# Reading a minibinder's interface, mutant by mutant

Our target is a helix-turn-helix transcriptional regulator from the Terrabacteria group.

Here is its sequence: MESKLFGQCPYVTAQTVVQGKWAILILHDLSKEPVRFNTLLRILPSMTHATLARQLKQLQEYGLIVRKEYPQIPPKVEYSLSELGQEFLPTLDAFHQFGLKYMEYLNNQNPSRPDPAQSESEMQTNLH

And here is our starting minibinder: SRMQKEVIGFIEAGYSAREIAYLLIEIFSDLSNEELIDVLIDIYNAEDNESYKETIKQTIEVLQ

Computed backbone of the complex, before any changes:
């Protein structure tokens, strides 16, 4: 159940529509081009089909993404940002910039920490 | 089975039978519609929830 402040407070409203565990990463992956379900699953490591499906359904219900079926053989389904979802792109950019700042903060607390670029590469190659 | 977990998860996420059929075709792209139907019949027979059984039945109908 959504907060009583949904639709009343801009911060609560924005937070609510992207609060799903993978919402930001899904919106990022859809920012370039329409993407198929299995492509998203391959990009987003450790996510089950059911979890991805639930996250996509929620983003659809909030109007941030569009699911399009192509009646071809075999049938094809693609996900893409809606017009409203595209309005999120500057905010996504801000999330990225803050993420970089926070990663810098983490590195200063533990200077022996592996380079984020190395960790990112290892995570991608260690996918299920 | 792997497909059983996926089908139940899709139902619980609120997908329609037609949406589920399309997802199964993509996810299990090495299976024919006949092979998908055979597994769905097994899932149908094992399922106790009547609402889920109806969705599974309709998914089979879409694949036919």

Every structure and every change in binding we discuss is a computed prediction rather than a measurement.

## 1. Aspartate at positions 26 and 49

We begin with two mutations in the binder: aspartate in place of Glu26 and aspartate in place of Asn49. Glu26, on helix 2, lies against the target's Arg36 and Asn38, forming a salt bridge with the arginine and backbone hydrogen bonds with the asparagine. The binder's Asn49, in a loop, has no lasting contact with the target.

The pair is expected to hurt, so the starting design remains our best so far, the incumbent. The mutant cannot be placed reliably on the target, which leaves no new contacts to read.

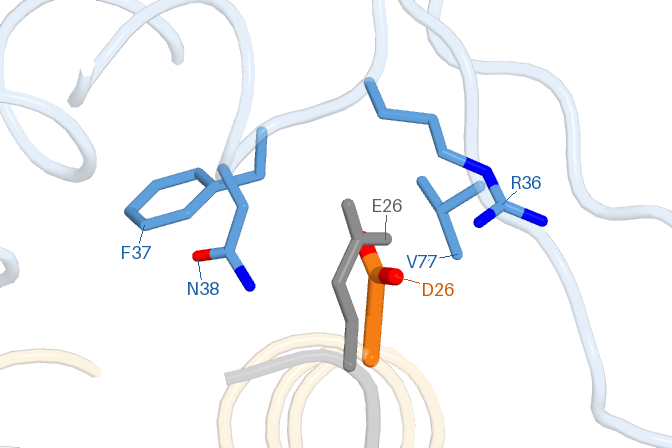
Aspartate (orange) in place of Glu26 (gray), with the target's Arg36, Phe37, Asn38 and Val77 in blue. Throughout, dashed lines are the polar contacts of just the one model drawn; the description keeps to bonds found in a majority of the models.

## 2. Aspartate at position 26

Now take aspartate in place of Glu26 alone, at that same contact with the target's Arg36 and Asn38.

This too is expected to hurt, and the binding geometry is again uncertain. Aspartate keeps the charge but is one carbon shorter, so reach probably matters here.

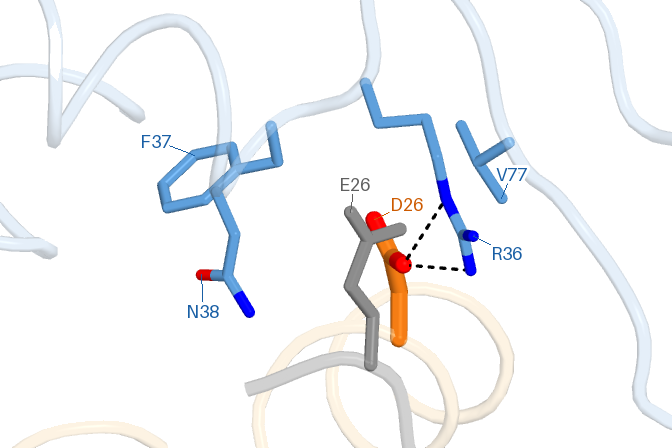
Aspartate in place of Glu26, beside the target's Arg36, Phe37, Asn38 and Val77.

## 3. Aspartate at position 6

Let's move to helix 1, with aspartate in place of Glu6. The glutamate rests against the target's His49 and hydrogen-bonds to it.

The mutation is expected to help greatly, and Asp6 joins the incumbent. It makes the same contacts with the histidine, while the binder's Phe10 now also touches the target's Ala50. Perhaps the shorter, less flexible side chain lets the helix sit more snugly, though the contacts hardly explain so large a gain.

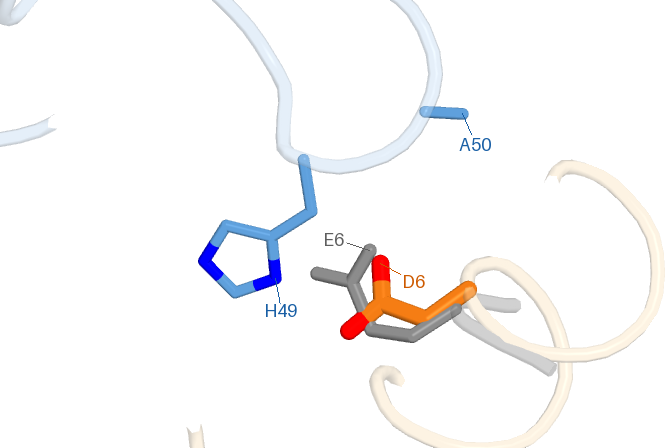
Aspartate in place of Glu6, with the target's His49 and Ala50.

## 4. Aspartate at 15, phenylalanine at 22

Here we have aspartate in place of Tyr15 and phenylalanine in place of Tyr22. From its loop, Tyr15 covers the target's Ala53 and Lys57 and hydrogen-bonds to the Ala53 backbone. Tyr22, on helix 2, lies across the target's Glu69, Pro75 and Val77.

Together they are expected to hurt badly, and neither is kept. Phe22 retains its neighbours, whereas Asp15 trades the tyrosine's contacts for a salt bridge to the target's Lys57. That points toward the missing ring at 15, but we cannot separate the two mutations.

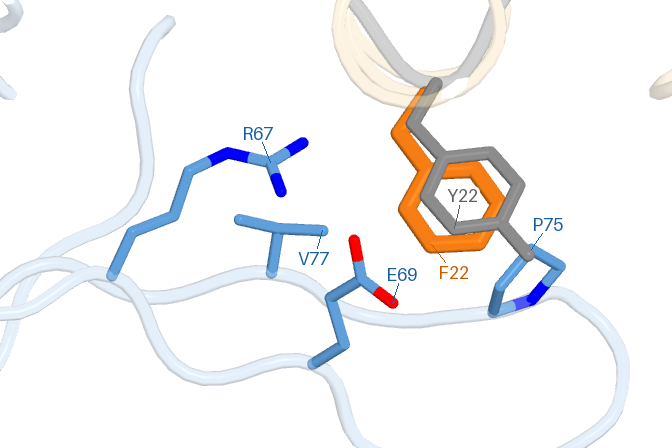
Phenylalanine in place of Tyr22, among the target's Arg67, Glu69, Pro75 and Val77.

## 5. Serine at position 26

What about serine in place of Glu26, the binder's link to Arg36 and Asn38 on the target?

We expect it to hurt a great deal, and no dependable bound arrangement emerges. Serine gives up charge as well as length, which may be why the penalty is heavier than with aspartate.

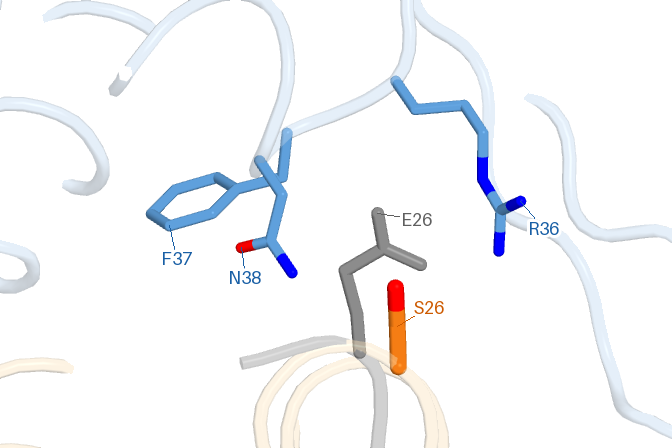
Serine in place of Glu26, near the target's Arg36, Phe37 and Asn38.

## 6. Glutamine at position 13

Next comes glutamine in place of Ala13, a small helix 1 residue that touches the target's Arg54.

This mutation is expected to hurt severely. Yet the glutamine lies against the target's Ala53 and Arg54 and hydrogen-bonds to the backbone of Ala50 and Arg54. The binder's Gly14 also gains a backbone hydrogen bond to the target's Lys57, while Phe10 loses the target's Ala50. Burying a polar amide may cost more than these new bonds repay.

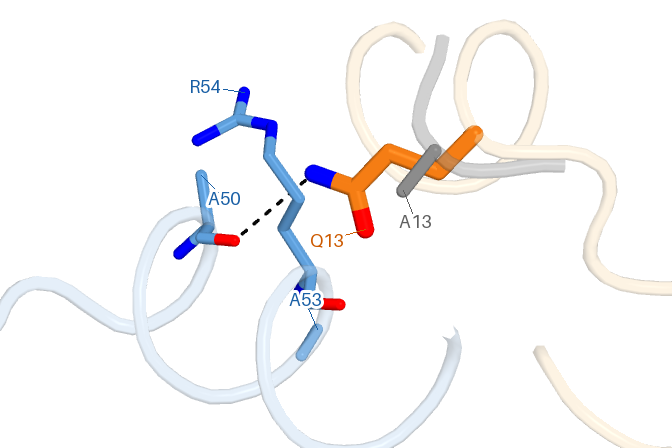
Glutamine in place of Ala13, with the target's Ala50, Ala53 and Arg54.

## 7. Glutamine at 2, isoleucine at 13

This mutant has glutamine in place of Arg2 and isoleucine in place of Ala13, both on helix 1. Arg2 only grazes the target's His49, and Ala13 meets the target's Arg54.

The combination is expected to help, and both mutations enter the incumbent alongside Asp6. Gln2 stays marginal, but Ile13 spreads over the target's Ala50, Ala53, Arg54 and Lys57, as the binder's Phe10 lets go of that Ala50. A nonpolar side chain plausibly suits these alanines and the carbon stems of arginine and lysine, although Gln2 may share the credit.

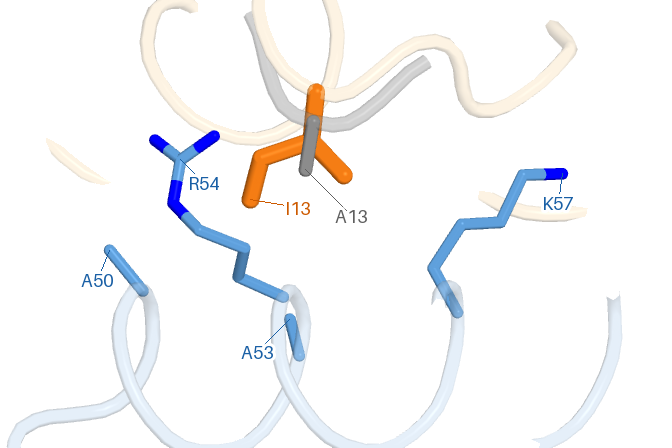
Isoleucine in place of Ala13, facing the target's Ala50, Ala53, Arg54 and Lys57.

## 8. Tyrosine at positions 18 and 26

On helix 2, consider tyrosine in place of Arg18 and tyrosine in place of Glu26. The old residues form salt bridges with the target's Glu69 and Arg36, respectively.

These mutations are expected to hurt considerably, and the binder's placement becomes unclear. Losing the charge pairing is a likely cause, with the added bulk another possibility.

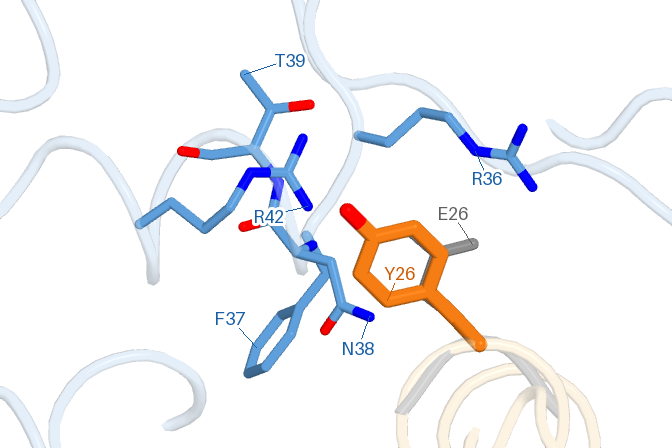
Tyrosine in place of Glu26, overlaid on the incumbent's pose, with the target's Arg36, Phe37, Asn38, Thr39 and Arg42.

## 9. Alanine at 13, serine at 18

Now we have alanine in place of Ile13 and serine in place of Arg18. Ile13 covers the target's helical patch from Ala50 to Lys57, and Arg18 pairs with the target's Glu69.

The incumbent stays, because this pair is expected to hurt. Ala13 reaches only the target's Arg54, and Ser18 scarcely meets its Glu69. Either loss could be responsible. Phe10 regains the target's Ala50 and the binder's Glu19 adds a backbone hydrogen bond with the target's Arg67, apparently without making up the difference.

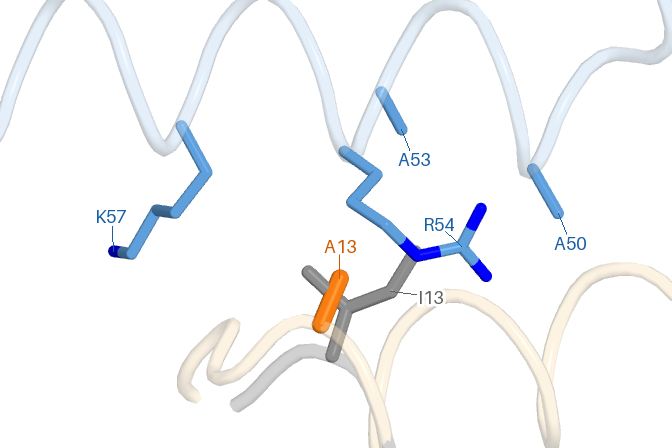
Alanine in place of Ile13, with the target's Ala50, Ala53, Arg54 and Lys57.

## 10. Aspartate at position 26, in the current background

We return to aspartate in place of Glu26, now with Gln2, Asp6 and Ile13 in the binder. The glutamate still engages the target's Arg36 and Asn38.

Once more it is expected to hurt, but this time we can see contacts. Asp26 keeps both partners and the salt bridge, and hydrogen-bonds to the target's backbone at Phe37 and Asn38. Meanwhile the target's His49 loses the binder's Ile27 and gains its Gln2. The shorter acid may have to shift the binder to reach its partners.

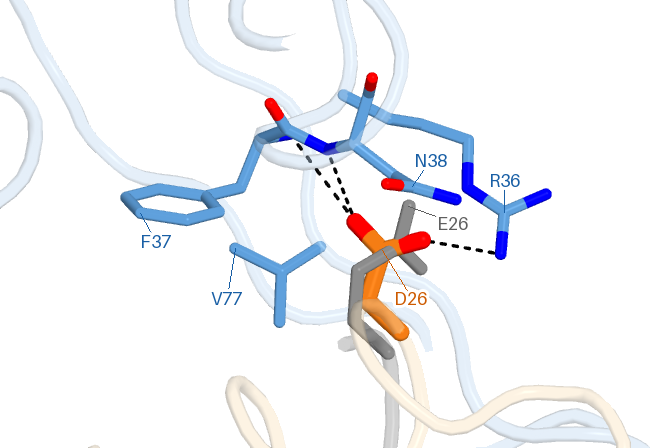
Aspartate in place of Glu26, alongside the target's Arg36, Phe37, Asn38 and Val77.

## 11. Valine at position 15

Back in the loop, take valine in place of Tyr15, which lies over the target's Ala53 and Lys57 and bonds to the backbone there.

Valine is expected to hurt. It merely brushes the target's Lys57, and the effects spread through the binder. Ile13 loses the target's Ala50 and Lys57, Phe10 picks up that alanine, and Glu19 moves its salt bridge from Lys57 to the target's Arg67. The tyrosine may help hold the lysine where neighbouring side chains can use it.

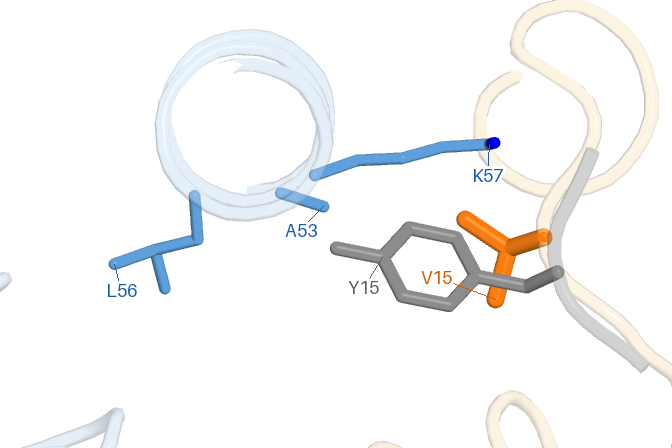
Valine in place of Tyr15, near the target's Ala53, Leu56 and Lys57.

## 12. Valine at position 27

Here is valine in place of Ile27, a helix 2 residue nestled against the target's Phe37 and His49.

Trimming that one carbon is expected to hurt. Valine touches the same residues, so the contacts give no clear explanation; it may simply fill the space less well.

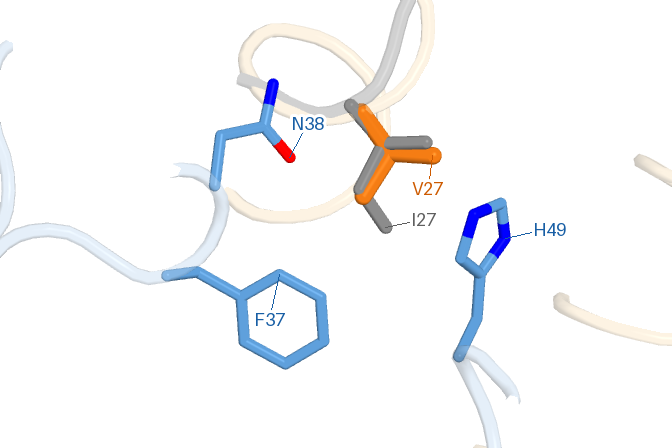
Valine in place of Ile27, with the target's Phe37, Asn38 and His49.

## 13. Tryptophan at position 10

What happens with tryptophan in place of Phe10, whose ring extends from helix 1 to the target's His49 and Ala53?

It is expected to hurt substantially. Trp10 keeps the alanine but loses the histidine. The binder's Ile13 also comes off the target's Ala50, although Gly14 gains a backbone hydrogen bond to the target's Lys57. The larger ring probably cannot settle where phenylalanine does.

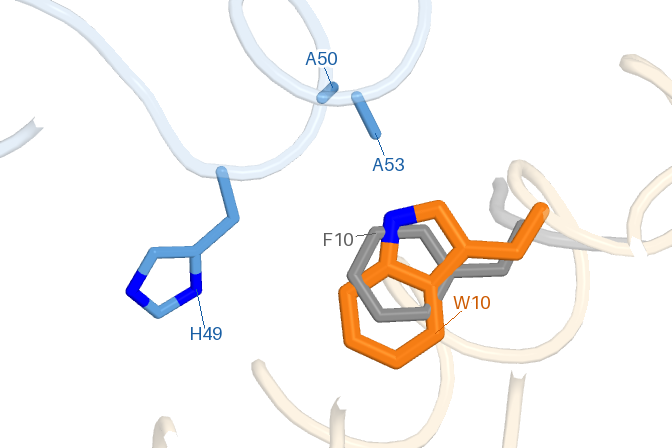
Tryptophan in place of Phe10, beside the target's His49, Ala50 and Ala53.

## 14. Valine at 13, leucine at 27

This mutant combines valine in place of Ile13 with leucine in place of Ile27. On the target, the first isoleucine covers Ala50, Ala53, Arg54 and Lys57, and the second meets Phe37 and His49.

We expect the pair to hurt. Val13 loses both target alanines, while Leu27 keeps its partners. Thinner packing at 13 is a reasonable guess, but leucine's different branching could also contribute.

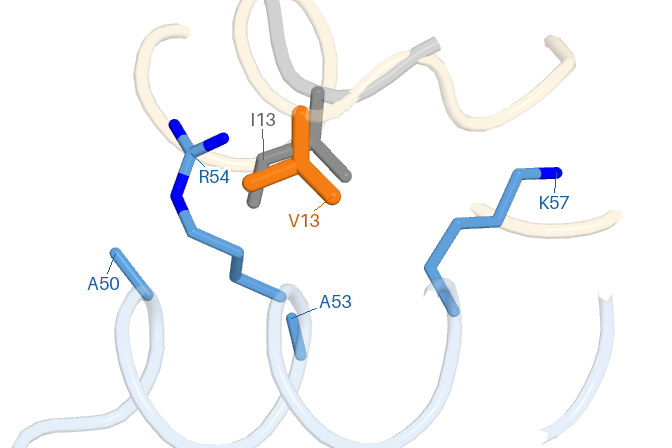
Valine in place of Ile13, facing the target's Ala50, Ala53, Arg54 and Lys57.

## 15. Aspartate at 19, lysine at 26

On helix 2 we now see aspartate in place of Glu19 and lysine in place of Glu26. Glu19 forms a salt bridge with the target's Lys57 and leans on its Arg67; Glu26 holds the target's Arg36 and Asn38.

This is expected to hurt greatly, and no trustworthy complex is predicted. Lys26 would put a positive charge beside the target's Arg36, so repulsion is plausible, and the shortened acid at 19 may add to the cost.

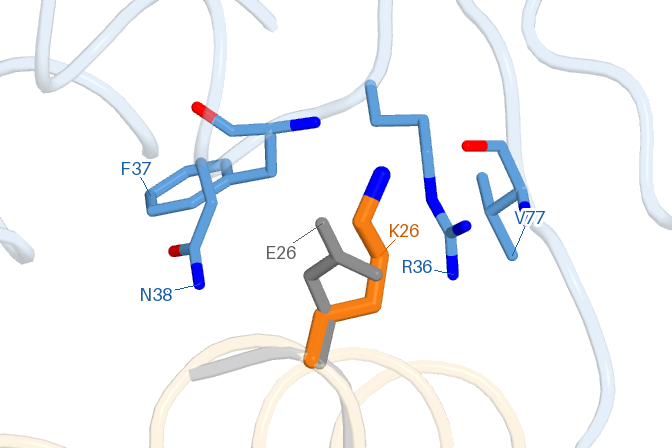
Lysine in place of Glu26, overlaid on the incumbent's pose, with the target's Arg36, Phe37, Asn38 and Val77.

## 16. Threonine at position 27

Consider threonine in place of Ile27, again at the contact with the target's Phe37 and His49.

Threonine is expected to hurt badly. It keeps the histidine but loses the phenylalanine, while the binder's Glu19 gains a backbone hydrogen bond with the target's Arg67. Since threonine is about valine's size, its larger penalty suggests that a hydroxyl is unwelcome beside this aromatic surface.

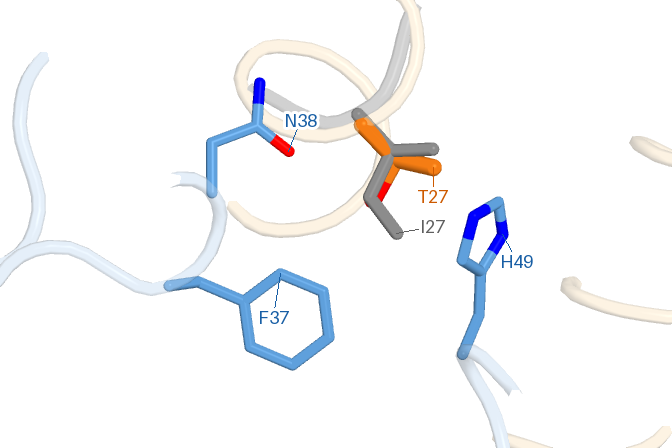
Threonine in place of Ile27, near the target's Phe37, Asn38 and His49.

## 17. Glutamate at 13, tyrosine at 27

Next we have glutamate in place of Ile13 and tyrosine in place of Ile27. The isoleucines cover, respectively, the target's patch around Ala53 and its Phe37 and His49.

The two are expected to hurt severely, and the binder's position is too uncertain to interpret. A charge against the target's alanines or a bulky ring at 27 could each be the cause.

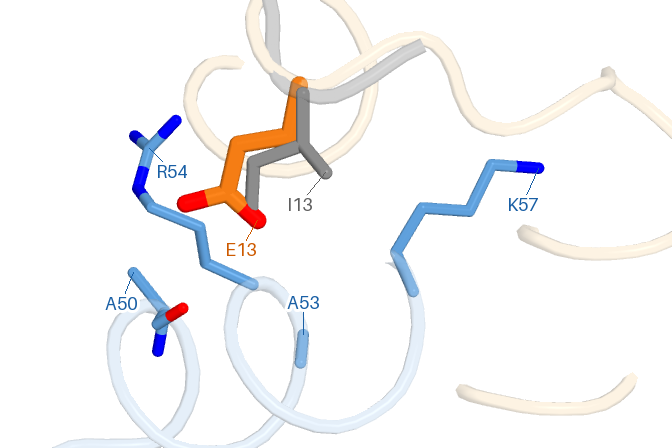
Glutamate in place of Ile13, overlaid on the incumbent's pose, with the target's Ala50, Ala53, Arg54 and Lys57.

## 18. Glutamate at position 30

Now take glutamate in place of Asp30, a binder loop residue with no persistent partner on the target.

This is expected to make little difference, and the incumbent stands. Glu30 finds no regular partner either, which is probably why its extra length hardly matters.

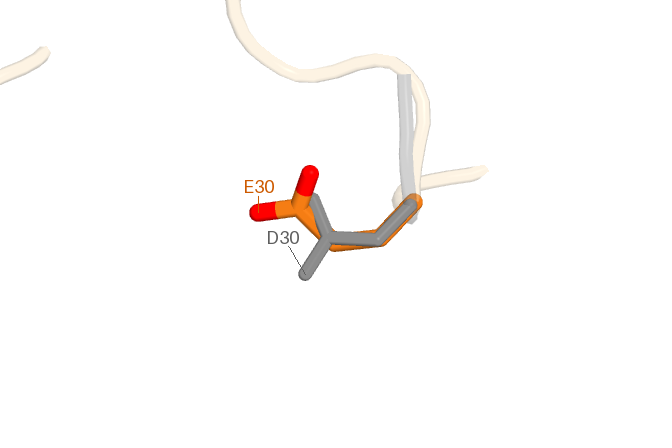
Glutamate in place of Asp30, with no target residue near enough to show.

## What the predictions favor

Our best design is mutant 7, carrying Gln2, Asp6 and Ile13. It is predicted to bind far better than the start, with a confidently modelled interface.

Here is its sequence: SQMQKDVIGFIEIGYSAREIAYLLIEIFSDLSNEELIDVLIDIYNAEDNESYKETIKQTIEVLQ

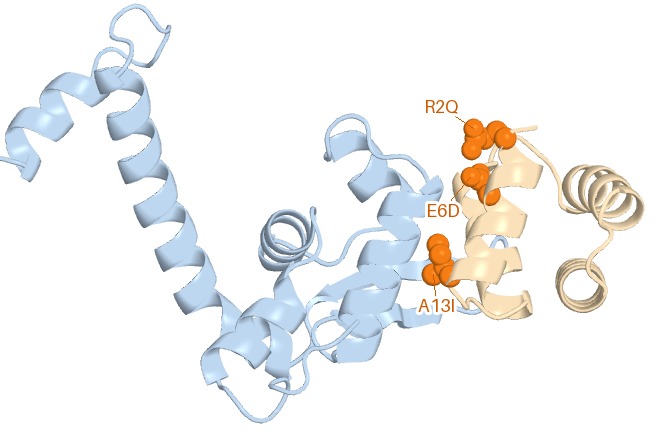
The whole final complex, with the target pale blue, the binder pale orange and side chains that differ from the start as orange spheres.

So what does this target want? On the binder's helix 1, the predictions favor a short acid at 6 and phenylalanine at 10, both against the target's His49. They also favor isoleucine at 13 along the same target helix, though that evidence comes from paired mutations. In the loop, tyrosine at 15 supplies both packing and a hydrogen bond.

On helix 2, they favor the charge and reach of glutamate at 26, facing the target's Arg36 and Asn38, and nonpolar isoleucine at 27, against its Phe37 and His49. The binder's Arg18 and Glu19 add salt bridges, and its Tyr22, Leu23 and Ile25 add packing, though none of these is varied alone.

The predictions argue against shortening or neutralizing the acid at 26, enlarging the ring at 10, dropping the ring at 15, and placing polar side chains at 13 or 27, even when a mutant gains hydrogen bonds along the way.